User: The target is Coenzyme Q-binding protein COQ10 START domain-containing protein.

Target sequence: MDWCRYRFRSVWDLTAPPDAVYAVLERVEEYPGWWRQVREVTSVDERTATTRLRSLVPYDLCVTARESRRDPAGLVLEAALSGDLEGWARWTLFGHRGGTRAVYEQAVEVRKPLMRRLAVPGRPVFRANHALMMSSGRRGLRRRLDEGSRTGRAVEERRFG

Starting minibinder: NELIREFFRAIFENFLEYAREEAEDAISNNDSEDDEEEVMREVQDSAEEILAAAAAAAAADGDDDDEDLVEIFRRGFSRLLEELREILREKNQ

A model of the two together, with the target as the first chain:
Amino acid sequence: MDWCRYRFRSVWDLTAPPDAVYAVLERVEEYPGWWRQVREVTSVDERTATTRLRSLVPYDLCVTARESRRDPAGLVLEAALSGDLEGWARWTLFGHRGGTRAVYEQAVEVRKPLMRRLAVPGRPVFRANHALMMSSGRRGLRRRLDEGSRTGRAVEERRFG
Amino acid sequence: NELIREFFRAIFENFLEYAREEAEDAISNNDSEDDEEEVMREVQDSAEEILAAAAAAAAADGDDDDEDLVEIFRRGFSRLLEELREILREKNQ
């Protein structure tokens, strides 16, 4: 019975160059600063963090992310997920029209006991939860990248002017 | 039956709060008009998916209380949308 399993793919087109996007995405501990549904991130070690995520269900989702790939040359970031969601998530970045195309992929099984008992009626809810989270993340990342660009521009102007 | 009803009631209430937060975030951070409209569209689409799931569960259960719950959510969501659109109208004046 695979009604607790989900596979998601989203494409975000961003104006920032791939190296700038990669730099933001690899700092998972900073996600709460720009991704509203990521309420808290606590580092366990250099490659592992626990996260607490706002969701449509009546409680937060607690997910541990363990880095499985960090490939700055290939522009890939991947983590194994455990806890309330088990599986993996991956960012793959491509240059695109002077900016970046960020591809987010996720394959997870929902492990929360109540959600497992209500898996069939809960599928549209979990899909809606994912869609809202991705919409918020895309806007938050865009704003965060814009702030980084302004900060870099301000520093550059001060040095020369 | 009661578990499913309580589940959707909690989802509806949480969704209304969540959707308001997302729309107000887009508005308060001066996202483009296209981004604001996209958030409103995503909120609408998500509400329709949740309503459809609740309606399907209510039909399988045959309980009139479940049908009343779906209508209560639909009305609450319609009020939320109307309120958010008014905020957007005032912002753009």

Model: The structures here are computed, and every statement about binding is a prediction from them rather than a measurement.

User: What does the first trial, E22H with A26L, do?

Model: It is predicted to weaken binding. The binder's E22 forms salt bridges with target R36 and R139 and hydrogen bonds with Q37 and S136. Histidine keeps only a hydrogen bond to R139, and the new leucine loses alanine's contact with that arginine. Neighboring salt bridges also disappear, so poorer charge pairing may contribute. The starting design remains the template.

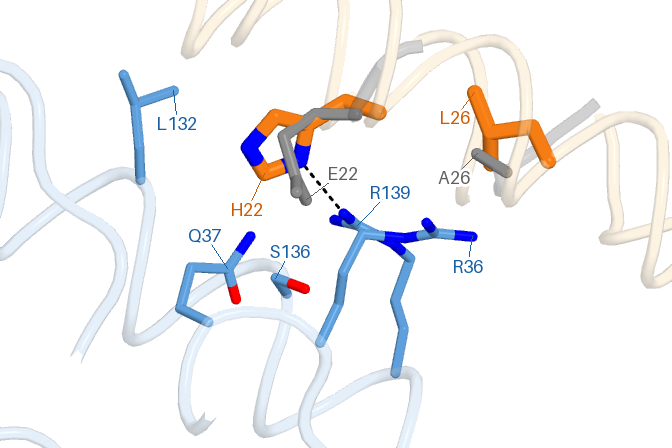
E22H and A26L near target R36, Q37, S136 and R139, with old side chains gray, new ones orange and target residues blue. Dashes in these pictures mark polar contacts in a single prediction; a bond that most other predictions lack is treated as absent in the text.

User: And F15R with E42R?

Model: This pair is predicted to bind far more weakly, and its pose is too uncertain to read contacts from. In the template, F15 rests against target L56 and L132, and E42 against A131. Putting positive charge beside these nonpolar residues, on an arginine-rich target, is plausibly costly.

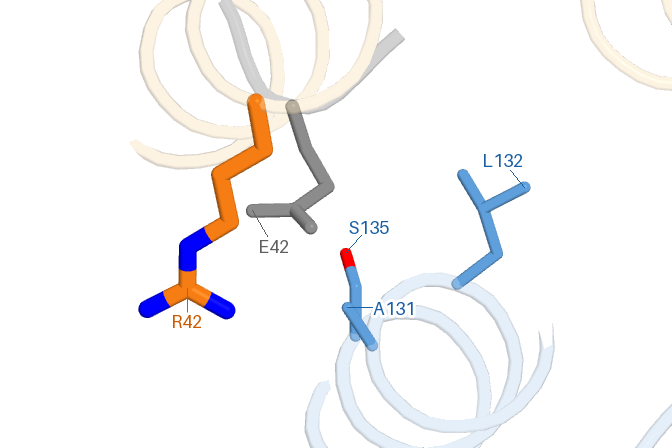
E42R, laid onto the template's pose, near target A131, L132 and S135.

User: What about N14W and Y18Q?

Model: Together they are predicted to weaken binding. Tryptophan spreads along the target's R54–P58 loop but keeps only part of asparagine's hydrogen bonding. Glutamine loses tyrosine's contacts with target Q37, S55 and L132. Losing that ring may matter, though either change could be responsible.

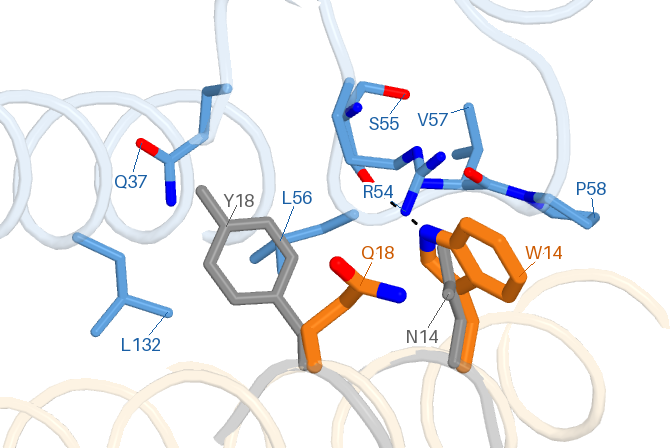
N14W and Y18Q beside target Q37, the R54–P58 loop and L132.

User: How do N14F and E22N fare?

Model: Predicted binding is about the same. Phenylalanine trades hydrogen bonds for packing against target R54, S55, L56 and L132, while N22 retains just a hydrogen bond to R139. The binder shifts position, and the new packing may offset the lost polar contacts. The template stays.

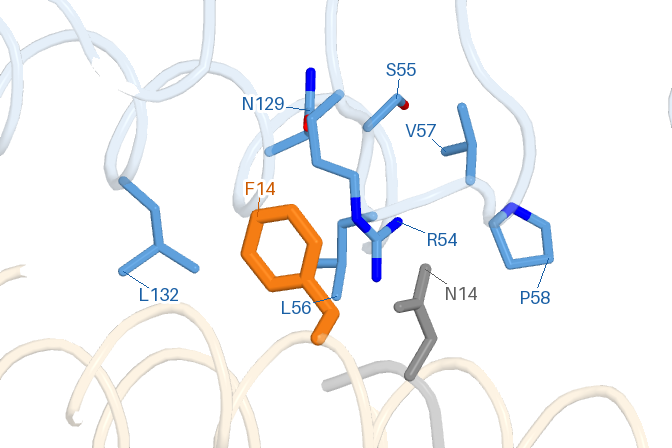
N14F among target R54, S55, L56 and L132.

User: What happens with E17D and D25E?

Model: They leave predicted binding essentially unchanged and are not kept. Either acid at position 17 only grazes target R54. The longer E25 still pairs with target R143 and switches from R139 to R36, probably an even exchange.

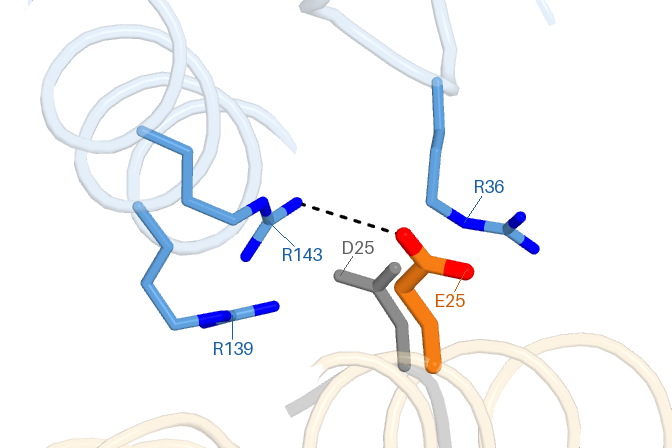
D25E with target R36, R139 and R143.

User: And E22N with V39S?

Model: These are predicted to weaken binding sharply. N22 has only faint contact with the target, and serine replaces valine's packing against target R139 with a hydrogen bond. The binder's N14 also loses hydrogen bonds. Since E22N is tolerated alongside N14F, suspicion falls on V39S or the combination.

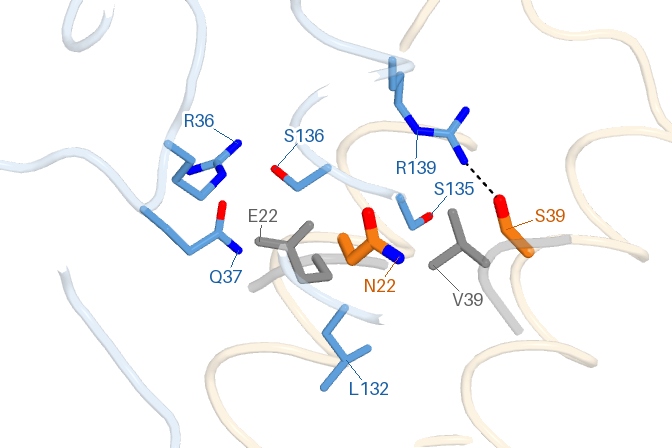
E22N and V39S near target R36, Q37, S136 and R139.

User: What do L3E and I11T do?

Model: They are predicted to strengthen binding, and this design becomes the template. L3 hardly reaches the target, whereas glutamate forms a salt bridge with its R117 and lies against L114 and L118. T11 keeps the contact with target V125 but loses V57. The binder's E49 also pairs with target R127. The added charge pairs are a plausible explanation, but neither change is tested alone.

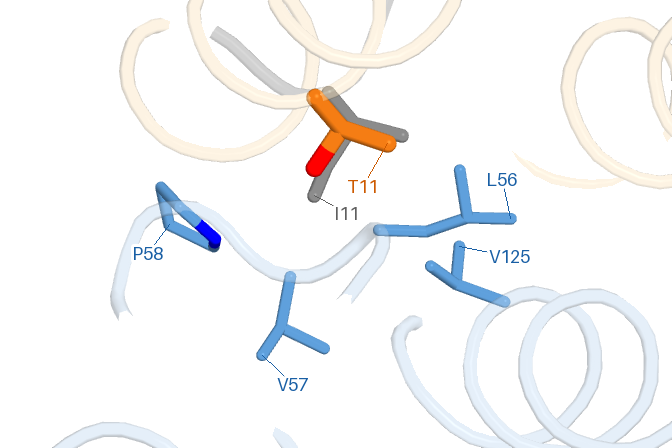
I11T near target L56, V57, P58 and V125.

User: How about A10V with D31Q?

Model: The design is predicted to bind more weakly than the new template. Valine touches target P58 just as alanine does. Neutral Q31 gives up aspartate's salt bridges to target R139 and R143, and the E49 bridge goes too, so lost charge pairing is a likely contributor.

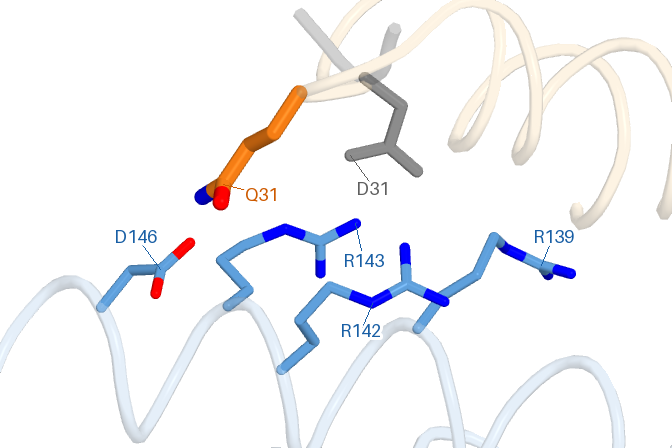
D31Q near target R139, R142, R143 and D146.

User: What comes of E17R and V39L?

Model: This combination is predicted to bind more tightly and becomes the template. Leucine, like valine, lies against target R139 and may cover its nonpolar stem better. The binder's Y18 gains contact with target S136 and a hydrogen bond to R139. Yet R17 brings like charge close to target R54, and some salt bridges vanish, so the contacts don't fully explain the gain.

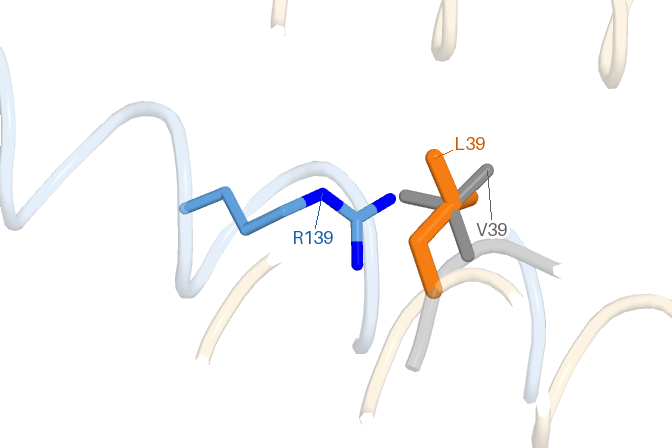
V39L beside target R139.

User: And D35E with S46A?

Model: Little changes in predicted binding, so the template stands. E35 loses aspartate's salt bridge to target R142 and its contact with R139, while alanine meets L132 as serine does. The binder's E42 picks up bridges to target R138 and R139, perhaps compensating.

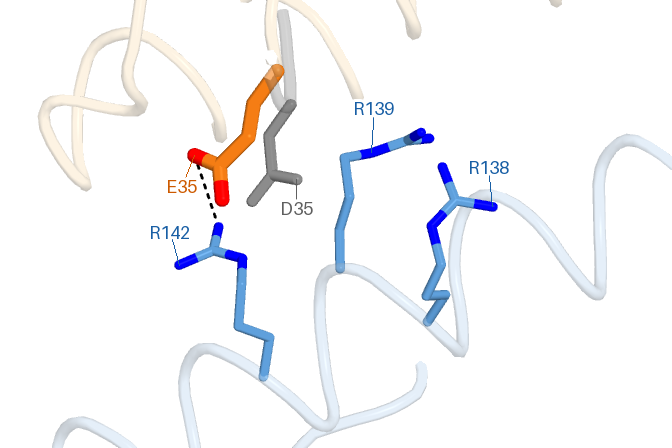
D35E near target R138, R139 and R142.

User: What about A26L with E38Q?

Model: The pair is predicted to weaken binding. Position 26 makes little contact with either side chain. E38 forms salt bridges with target R138 and R139, whereas glutamine offers only a hydrogen bond to R138, probably a poorer match for these positive charges.

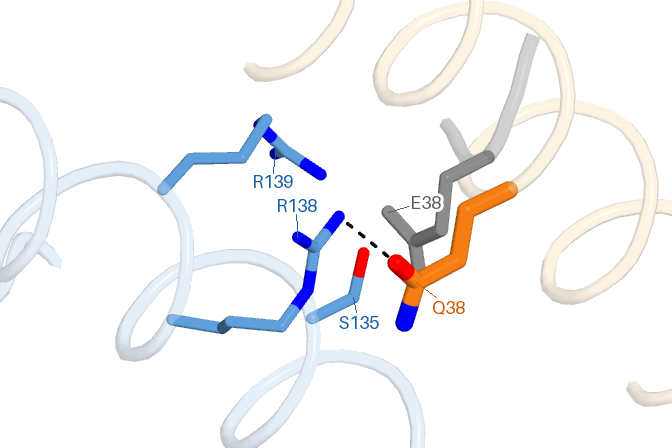
E38Q near target S135, R138 and R139.

User: How does E38Q fare with A10T?

Model: This version is also predicted to bind more weakly. Threonine keeps alanine's contact with target P58 and adds no new partner. Q38 touches and hydrogen-bonds to target R138, but again the salt bridges are gone.

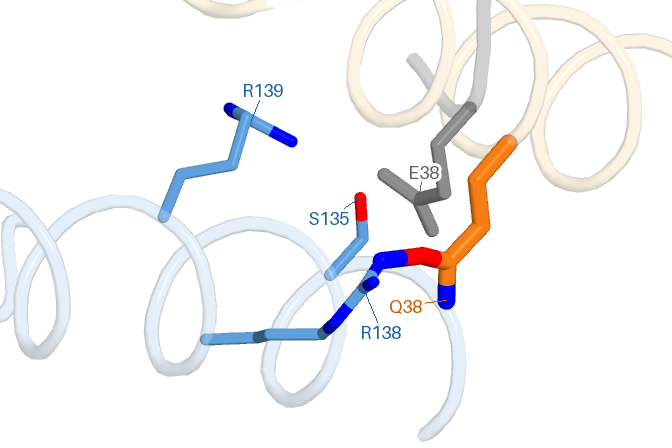
E38Q alongside target S135, R138 and R139.

User: What do N29H and D35E give?

Model: They are predicted to weaken binding. Histidine leans on target R143 as asparagine does, and E35 keeps the bridge to R142 but loses contact with R139. The binder's F8 also parts from target V125. D35E is tolerated with S46A, which may implicate histidine, but the contacts offer no clear cause.

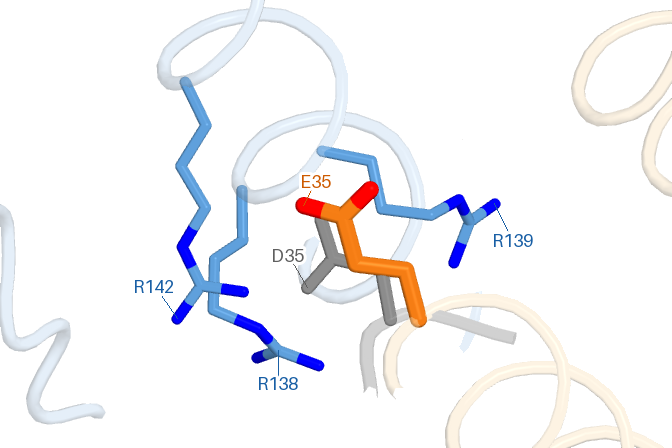
D35E beside target R138, R139 and R142.

User: And N29H with E38Q?

Model: Here too the design is predicted to bind more weakly. H29 still meets target R143, while Q38 exchanges salt bridges for a hydrogen bond to R138. Every pairing with E38Q falls behind, suggesting that this charge matters. However, each also alters Y18's contacts and separates F8 from target V125.

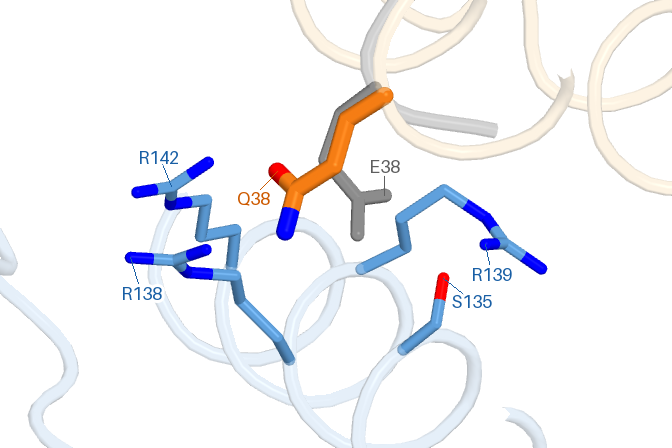
E38Q with target S135, R138, R139 and R142.

User: What happens with Y18F and E49T?

Model: Predicted binding holds roughly steady, and neither change is kept. Phenylalanine preserves the packing against target Q37, L132 and S136 without tyrosine's hydrogen bonds, suggesting that the ring matters more than the hydroxyl. Threonine touches target P124, as glutamate does.

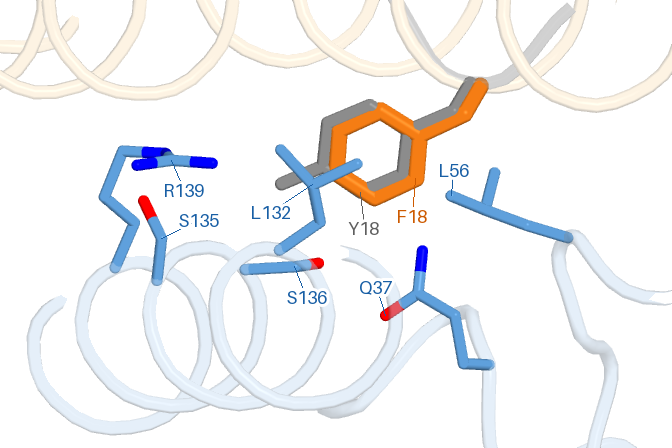
Y18F near target Q37, L132, S136 and R139.

User: Which design is best overall?

Model: It is the template carrying L3E, I11T, E17R and V39L, which has a confidently modeled interface and is predicted to bind far more tightly than the starting design.

Final sequence: NEEIREFFRATFENFLRYAREEAEDAISNNDSEDDEEELMREVQDSAEEILAAAAAAAAADGDDDDEDLVEIFRRGFSRLLEELREILREKNQ

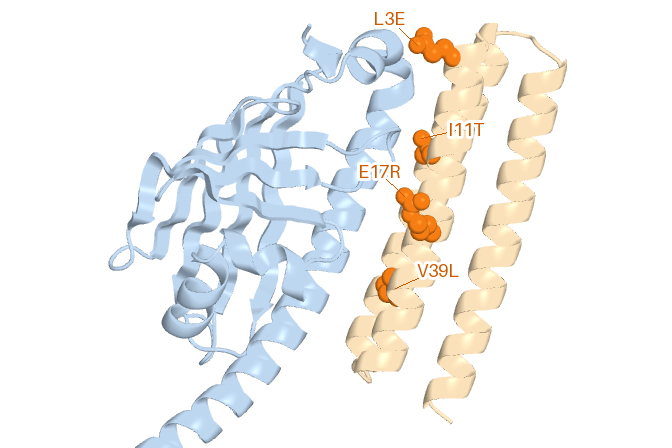
The final complex, with the target pale blue, the binder pale orange and side chains that differ from the start as orange spheres.

User: What does this target want from a binder?

Model: The predictions favor nonpolar packing bordered by acidic side chains. On the binder's first helix, F7, F8 and F15 cover a patch that includes target L56, V57, L118, V125 and L132, though F7 and F8 are never varied. Position 18 appears to suit an aromatic ring, and threonine fits at 11. N14 hydrogen-bonds to the target's loop backbone, although phenylalanine is tolerated there alongside E22N.

Around the target's arginines, the models favor binder acids: E3 for R117, E21 and D25 for R36, E22 for R139, D31 for R143, D35 for R142, and especially E38 for R138 and R139. Leucine at 39 suits the stem of R139. Charge is not an absolute rule, since the best design places R17 near target R54.

The predictions argue most against arginines at binder positions 15 and 42 together, and against E22N with V39S. They also disfavor neutralizing D31 or E38, and designs with larger side chains at 10, 26 or 29. Because every trial pairs two changes, these preferences for single positions remain inferences.